Designing a minibinder against a Flavobacteriaceae acetyltransferase

Target acetyltransferase: MFVYKKKSAISSKSRVFPFSRFTNSKIEDFSYIGLFAFVNNTSIGKYCSISMNFKSGLGIHPTSLASTSPIFYSKKYAIKSSFGFGRLKTVNEYKRVTIGHDVWIGADVIIMDGVKVGNGAIIAAKAVVTKDVPNYAVVAGVPAKCIKYRFSGEIISKLEALSWWDWSEEKIKKNKLFFTNDMTLDLIDQIKD

Starting binder, the first reference: MSKEVRDKYIELFKAGLKMLLDYMKETGDLDNPERARYFFSNFLIYMTYLGIDMIEEEEAAKN

The predicted pose of the binder on its target:
């Protein structure tokens, strides 16, 4: 399978589709990433649906130094020249991306370093996500903005408390109606243990 | 780049292309020119990075 994997954990119950690079990252049960992904320094929770050409964790440059050029702070940069400064340990060249559970990401999405994507969020195709995405928010555009929430605040609060992504397979099977009908408070009240 | 690395890359390219074509046939994307272009372009980007990685690994092994 054409997947470049380095310093990464791919759950046996997850899938990274071919022609993808997956480095310094992890992906948990029942999640998948479509073709052509470029994923670095990213944690991905359970039950995520990530479409094609996803890009995450590509790196950052400091903006508070006199220069943003890595020649002054990094041992790794595009130019083979050096001033002999070495690596500045106080500079972070990467900041981890965290993607929660039950997240749907459309094709051609880019998530910037350090972003945290909340549980149940939806990221529309071609969005560039530059800021944290709240739980159950639907975001779109460049830069991505919240356009709505999937559910009312009351339903979102109850779904957060359920943490259904941690349920056993048996409990999931007992609650087919919860997963196969439009969400309502009544469905949440009918959950079987 | 050595003949051995070149021959291995060509084999990988053929295998990857077959895998991509089979996938696109199953999804119906092979019959849509705009979708086909999208798939092939991204496939070529991946294979280019793979080729660069193989060349760099060969150079590192010589040192």
């Amino acid at each position: 399978m054409f997947v470049y994997k380095k310093k990464s954990a791919i759950s046996s119950k997850s899938r990274v589709f071919p022609f993808s690079r997956f480095t310094n990252s992890k992906i948990e049960d029942f999640s998948y990433i479509g073709l052509f992904a470029f994923v670095n320094n990213t944690s991905i929770g359970k039950y995520c649906s990530i479409s094609m050409n996803f890009k995450s964790g590509l790196g950052i440059h400091p903006t508070s130094l006199a220069s943003t050029s890595p020649i002054f702070y990094s041992k790794k940069y595009a130019i083979k020249s050096s001033f002999g400064f070495g690596r500045l340990k106080t500079v972070n060249e990467y900041k981890r991306v965290t993607i929660g559970h039950d997240v749907w990401i459309g094709a051609d999405v880019i998530i910037m370093d350090g972003v945290k994507v909340g549980n149940g969020a939806i990221i529309a195709a071609k969005a560039v996500v530059t800021k944290d995405v709240p739980n159950y928010a639907v975001v779109a555009g460049v830069p991505a903005k919240c356009i709505k929430y999937r559910f009312s605040g009351e339903i979102i609060s109850k779904l957060e408390a359920l943490s259904w992504w941690d349920w056993s397979e048996e409990k999931i099977k007992k609650n087919k109606l919860f997963f196969t009908n439009d969400m309502t408070l009544d469905l949440i009240d009918q959950i079987k243990d | 780049m050595s003949k051995e690395v070149r021959d291995k890359y060509i084999e990988l390219f053929k295998a990857g292309l077959k895998m991509l074509l089979d996938y696109m046939k199953e999804t119906g994307d092979l019959d849509n020119p705009e979708r086909a272009r999208y798939f092939f372009s991204n496939f070529l980007i991946y294979m280019t990075y793979l080729g660069i990685d193989m060349i760099e690994e060969e150079e590192a092994a010589k040192n």

All structures and binding outcomes here are computed predictions, not measurements.

In the binder's first helix, Met19 lies against target Met1, Phe2, Pro18 and Phe19, while Glu57 in the second has no lasting contact. What happens with tyrosine in place of Met19 and aspartate in place of Glu57? Predicted affinity rises, and this variant becomes the reference. Tyr19 keeps the same partners, while Asp57 forms a hydrogen bond to target Tyr4 and a salt bridge to Lys6. Binder Ile45 also gains target Phe38, and Leu50 and Asp53 gain Tyr4, though a few other contacts lapse. The shorter acid may hold its charge in a better position, but either replacement could contribute.

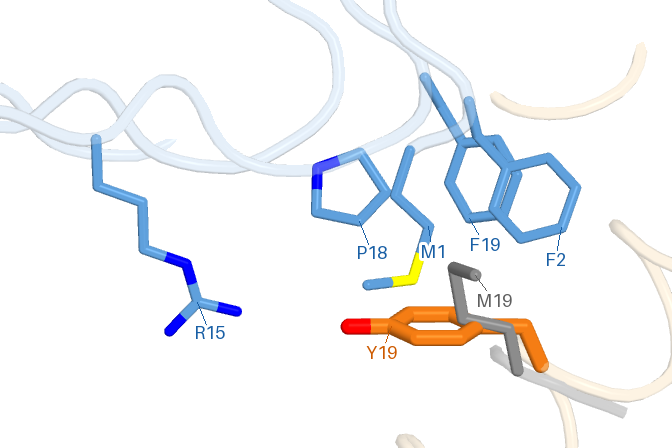
Tyrosine (orange) in place of Met19 (gray), with target Met1, Phe2, Arg15, Pro18 and Phe19 (blue). Dashes in these pictures mark polar contacts in a single prediction; the text follows the consensus of the predictions, so the two can differ.

First-helix Leu20 rests on target Phe19, and Asp57 holds target Tyr4 and Lys6. What about valine in place of Leu20 and glutamate in place of Asp57? The pair is predicted to impair binding severely. Val20 still reaches target Phe19, but Glu57 loses both partners, suggesting that its extra carbon misplaces the charge.

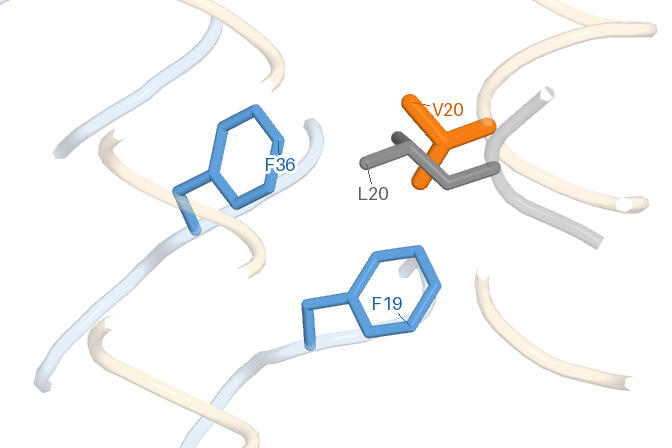
Valine in place of Leu20, with target Phe19 and Phe36.

On the second helix, Arg35 grazes target Met52 and Tyr49 leans on target Phe38. How do glutamine in place of Arg35 and arginine in place of Tyr49 fare? Predicted affinity falls. Gln35 has no lasting contact, and Arg49 only brushes target Arg21. Binder Ile45 also leaves target Phe38, so uncovering that nonpolar ring is a plausible cost.

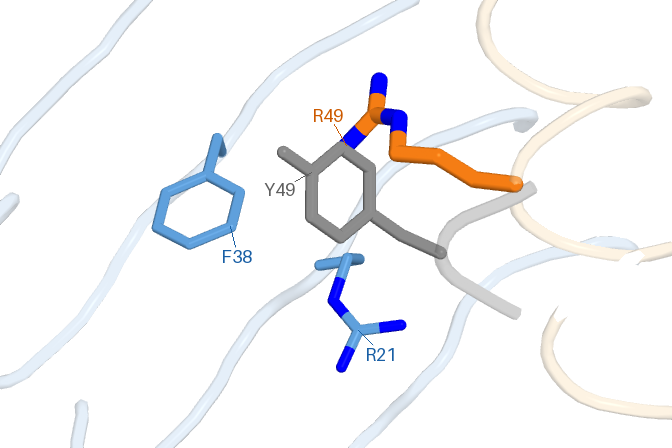
Arginine in place of Tyr49, with target Arg21 and Phe38.

Neither first-helix Glu26 nor loop residue Asp29 touches the target consistently. What follows from lysine in place of Glu26 and glutamate in place of Asp29? The predicted effect is positive, making this variant the reference. Both new side chains also stay clear of the target, so contacts do not explain the gain.

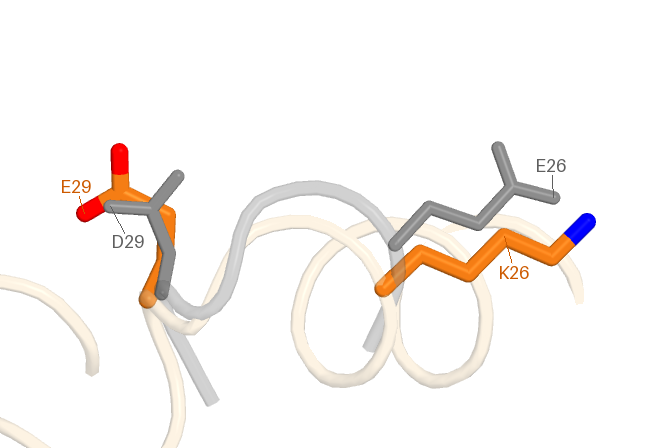
Lysine in place of Glu26 and glutamate in place of Asp29, with no target residue near enough to draw.

Second-helix Tyr38 hydrogen-bonds to target Asp108, and Arg35 skims target Met52. What do valine in place of Arg35 and tryptophan in place of Tyr38 do? They are predicted to impair binding. Val35 makes no regular contact, and Trp38 settles against target Phe36, Met52 and Asn53 without the bond to Asp108. The larger ring may not make up for the missing hydroxyl.

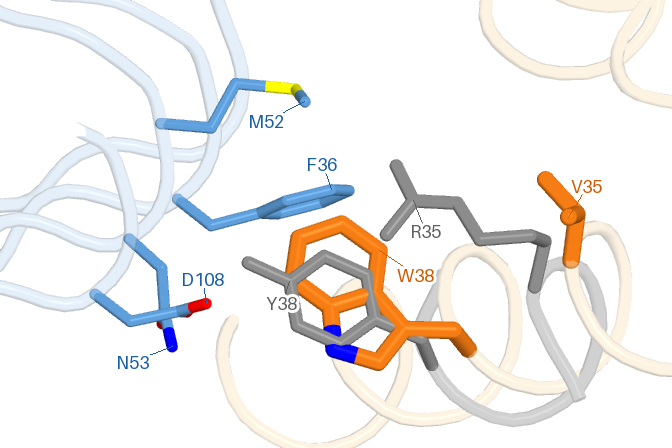
Tryptophan in place of Tyr38 and valine in place of Arg35, with target Phe36, Met52, Asn53 and Asp108.

Tyr19 covers target Met1, Phe2, Pro18 and Phe19, while second-helix Tyr46 bonds to the backbone of target Phe2 and touches Phe19 and Ser20. What happens with phenylalanine in place of Tyr19 and valine in place of Tyr46? Predicted affinity falls sharply. The binder's new Phe19 keeps every partner but Met1. Val46 meets target Phe19, Phe36 and Phe38, but its side chain cannot hydrogen-bond, which is probably the greater loss.

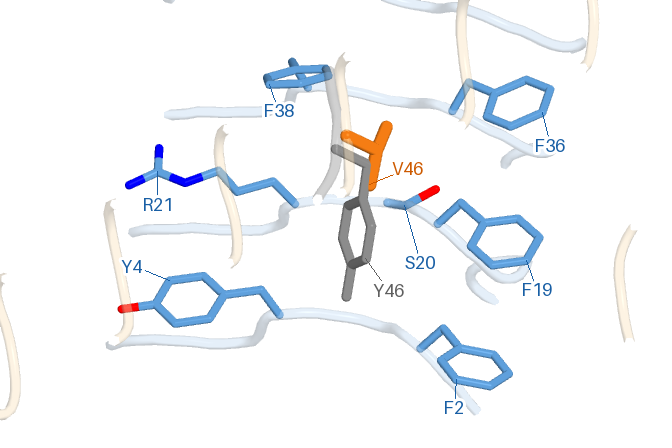
Valine in place of Tyr46, with target Phe2, Tyr4, Phe19, Ser20, Phe36 and Phe38.

First-helix Tyr23 sits against target Leu35, and loop residue Asp31 has no lasting contact. What comes of leucine in place of Tyr23 and lysine in place of Asp31? This variant is predicted to improve binding and becomes the reference. Leu23 keeps target Leu35, while Lys31 gains no partner. Leucine may suit that aliphatic neighbor, or the charge reversal may help indirectly; the contacts cannot distinguish these.

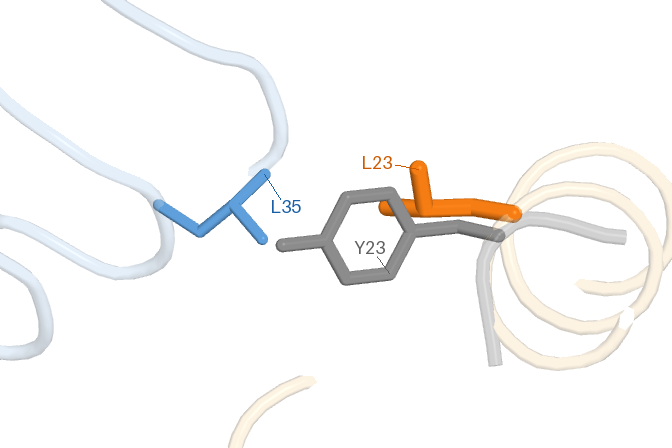
Leucine in place of Tyr23, with target Leu35.

Tyr46 now bonds to the target backbone at Phe2 and Tyr4, whereas Glu56, further along its helix, has no regular partner. How does the binder fare with arginine in place of Tyr46 and proline in place of Glu56? The predicted effect is strongly negative. Arg46 bonds instead to target Asn53 and the Phe36 backbone, bringing its positive charge near Lys55. Pro56 stays off the target but may distort the helix, and binder Asp57 loses its bond to target Tyr4.

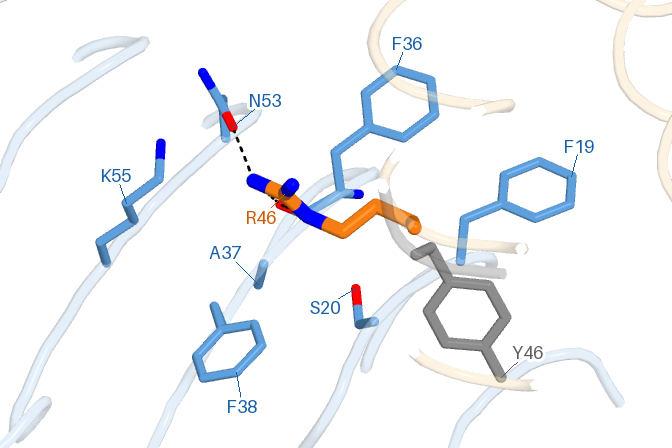
Arginine in place of Tyr46, with target Phe19, Phe36, Asn53 and Lys55.

First-helix Gly16 just reaches target Phe2 and Phe19, while second-helix Phe39 nestles among target Leu35, Phe36 and Met52. What about alanine in place of Gly16 and glycine in place of Phe39? Predicted affinity falls steeply. Ala16 meets target Phe2, but Gly39 only grazes Phe36. Removing the ring probably leaves a hydrophobic gap, and glycine may also loosen the helix.

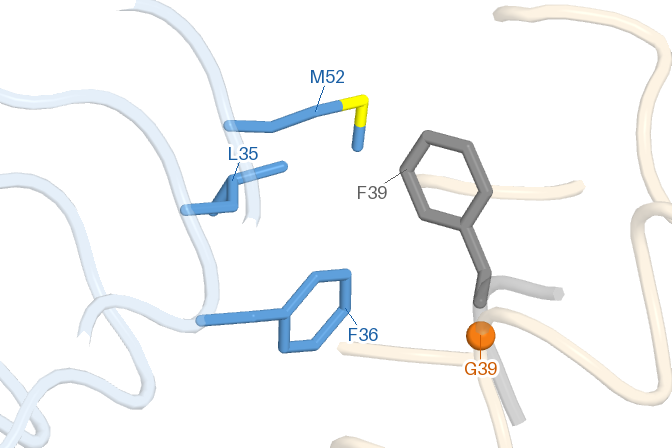
Glycine in place of Phe39, with target Leu35, Phe36 and Met52.

Second-helix Asp53 touches target Tyr4 and forms a salt bridge with Arg21; Glu56 has no lasting contact. What is the effect of glutamate in place of Asp53 and aspartate in place of Glu56? The exchange is predicted to impair binding. Glu53 keeps the bridge and adds a hydrogen bond to target Tyr4, while Asp56 remains unengaged. Binder Ile45 slips off target Phe38, but the contacts offer no clear explanation.

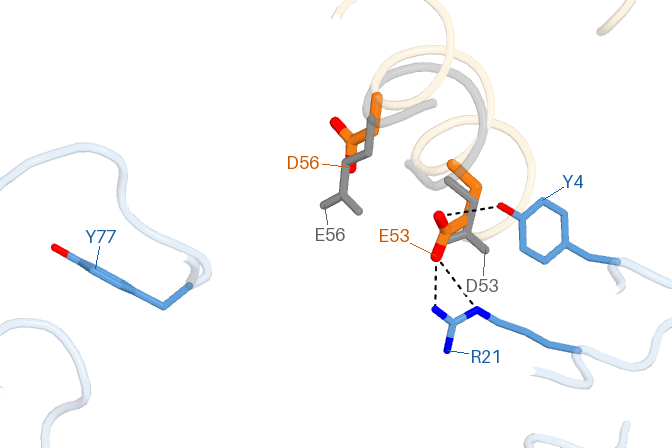
Glutamate in place of Asp53 and aspartate in place of Glu56, with target Tyr4, Arg21 and Tyr77.

Tyr19 spans target Phe2, Pro18 and Phe19, and second-helix Phe43 also meets that last ring. What happens with serine in place of Tyr19 and tryptophan in place of Phe43? The predicted effect is negative. Trp43 retains target Phe19, but Ser19 reaches only Phe2 and is probably too small to cover this nonpolar patch.

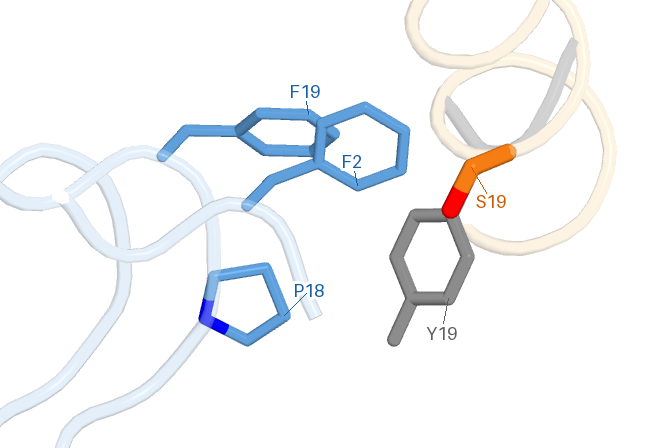
Serine in place of Tyr19, with target Phe2, Pro18 and Phe19.

With Tyr19 on that patch and Asp57 bonded to target Tyr4 and Lys6, what would methionine in place of Tyr19 and glutamate in place of Asp57 do? Restoring these starting residues is predicted to impair binding greatly. Met19 keeps the tyrosine's partners, but Glu57 again loses both of its own, and binder Leu23, Ile45 and Leu50 lose contacts too. The repetition points toward position 57, although it is never changed alone.

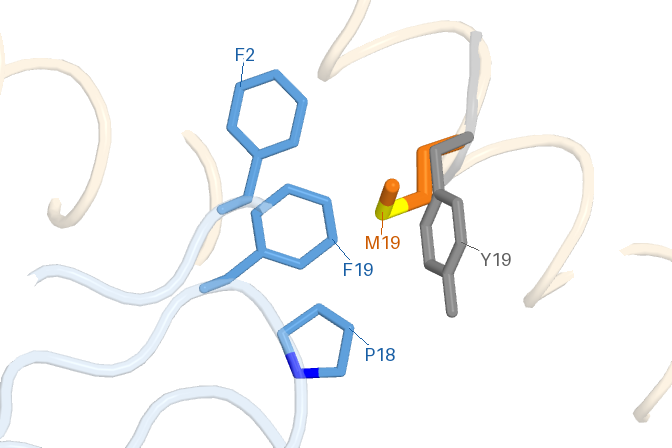
Methionine in place of Tyr19, with target Phe2, Pro18 and Phe19.

Tyr46 holds the target backbone at Phe2 and Tyr4, and Tyr49 rests on target Phe38. How do asparagine in place of Tyr46 and glutamate in place of Tyr49 fare? There is a large fall in predicted affinity. Asn46 touches target Phe19 and Phe36 but seems too short for the backbone bonds. Glu49 finds no lasting partner, consistent with a charge being ill suited to target Phe38.

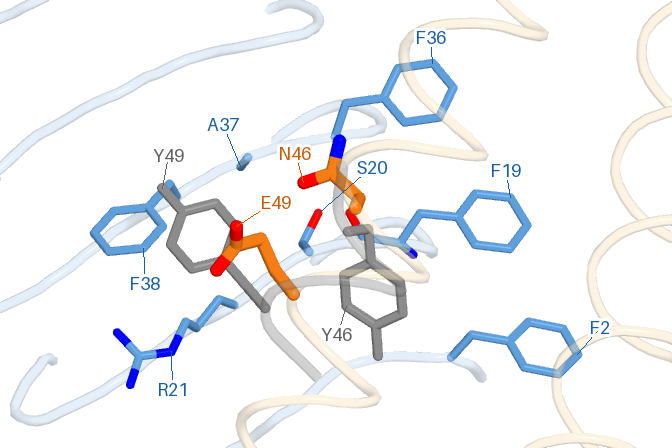
Asparagine in place of Tyr46 and glutamate in place of Tyr49, with target Phe2, Phe19, Phe36 and Phe38.

First-helix Leu12 brushes target Phe2, while Tyr38 touches target Met52 and bonds to Asp108. What follows from phenylalanine in place of Leu12 and arginine in place of Tyr38? Predicted affinity falls. Phe12 remains marginal. Arg38 forms a salt bridge with target Asp108, but leaves Met52 and approaches Lys126, whose like charge may offset the attraction.

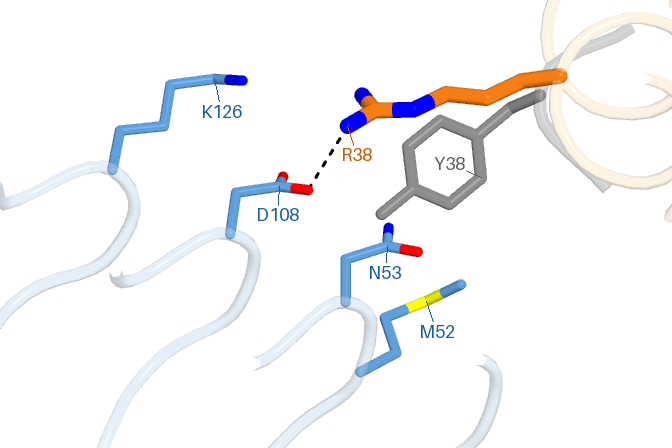
Arginine in place of Tyr38, with target Met52, Asn53, Asp108 and Lys126.

Phe39 contacts target Leu35, Phe36 and Met52, and Asn42, one turn along, also touches Phe36. What about isoleucine in place of Phe39 and aspartate in place of Asn42? The predicted effect is heavily negative. Both new residues reach only target Phe36, and binder Tyr38 loses target Met52 and its bond to Asp108. Isoleucine probably underfills the site, while aspartate puts a charge against a nonpolar ring.

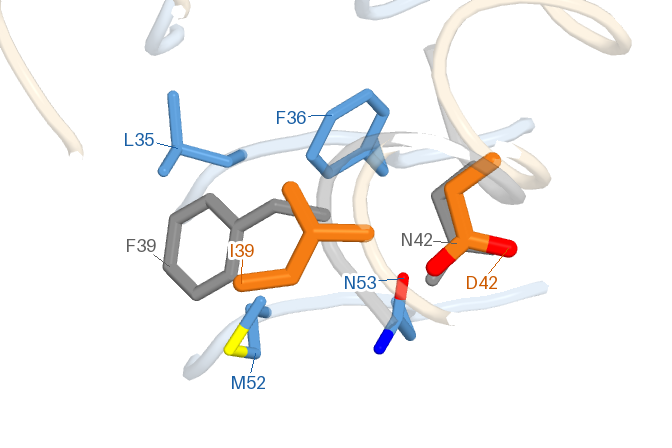
Isoleucine in place of Phe39 and aspartate in place of Asn42, with target Leu35, Phe36, Met52 and Asn53.

Leu20 lies against target Phe19, and Asn42 against target Phe36. What do arginine in place of Leu20 and leucine in place of Asn42 bring? They are predicted to impair binding substantially. Arg20 loses its hold on the target. Leu42 touches target Phe36 and Asn53, but binder Leu23, Tyr38 and Phe39 each lose a contact, suggesting that the hydrophobic surfaces fit together less well.

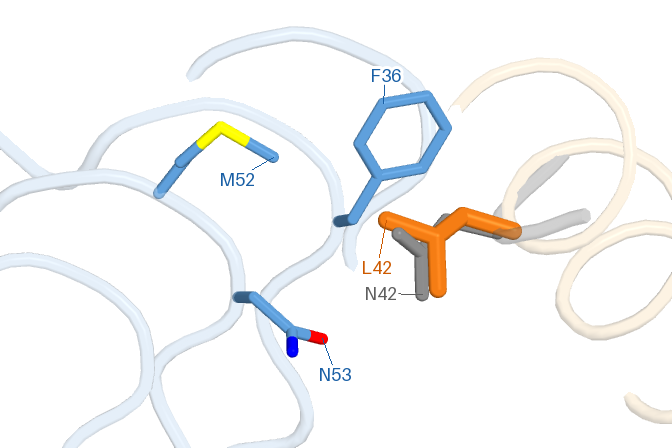
Leucine in place of Asn42, with target Phe36, Met52 and Asn53.

The best design carries Tyr19, Leu23, Lys26, Glu29, Lys31 and Asp57. Its predicted binding is far better than that of the starting binder, and its interface is modelled with confidence.

Final binder: MSKEVRDKYIELFKAGLKYLLDLMKKTGELKNPERARYFFSNFLIYMTYLGIDMIEDEEAAKN

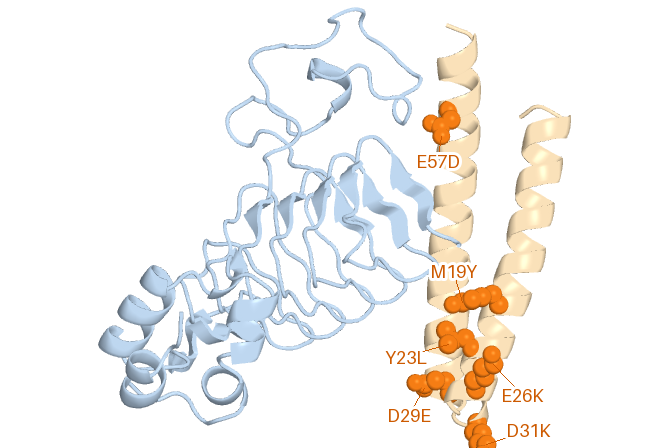
The final complex, with the target pale blue, the binder pale orange and side chains that differ from the start as orange spheres.

The predictions favor broad nonpolar coverage of this target, held by a few well-placed polar bonds. Binder Ala15, Tyr19, Leu20 and Phe43 cover the patch formed by target Phe2, Pro18 and Phe19. Binder Leu23, Phe39 and neutral Asn42 cover target Leu35, Phe36 and Met52, while Ile45 and Tyr49 cover target Phe38. Tyrosine is favored at binder positions 38 and 46, where it combines a ring with hydrogen bonds to target Asp108 and the target backbone, respectively. So are short acids at 53 and 57, facing target Arg21 and Lys6, with binder Leu50 alongside on target Tyr4.

Since replacements come in pairs, individual preferences remain inferences. The predictions argue against shrinking binder positions 19, 39 or 46, putting charges at 20, 42 or 49, lengthening the two acids, or placing arginine near target Lys55 or Lys126.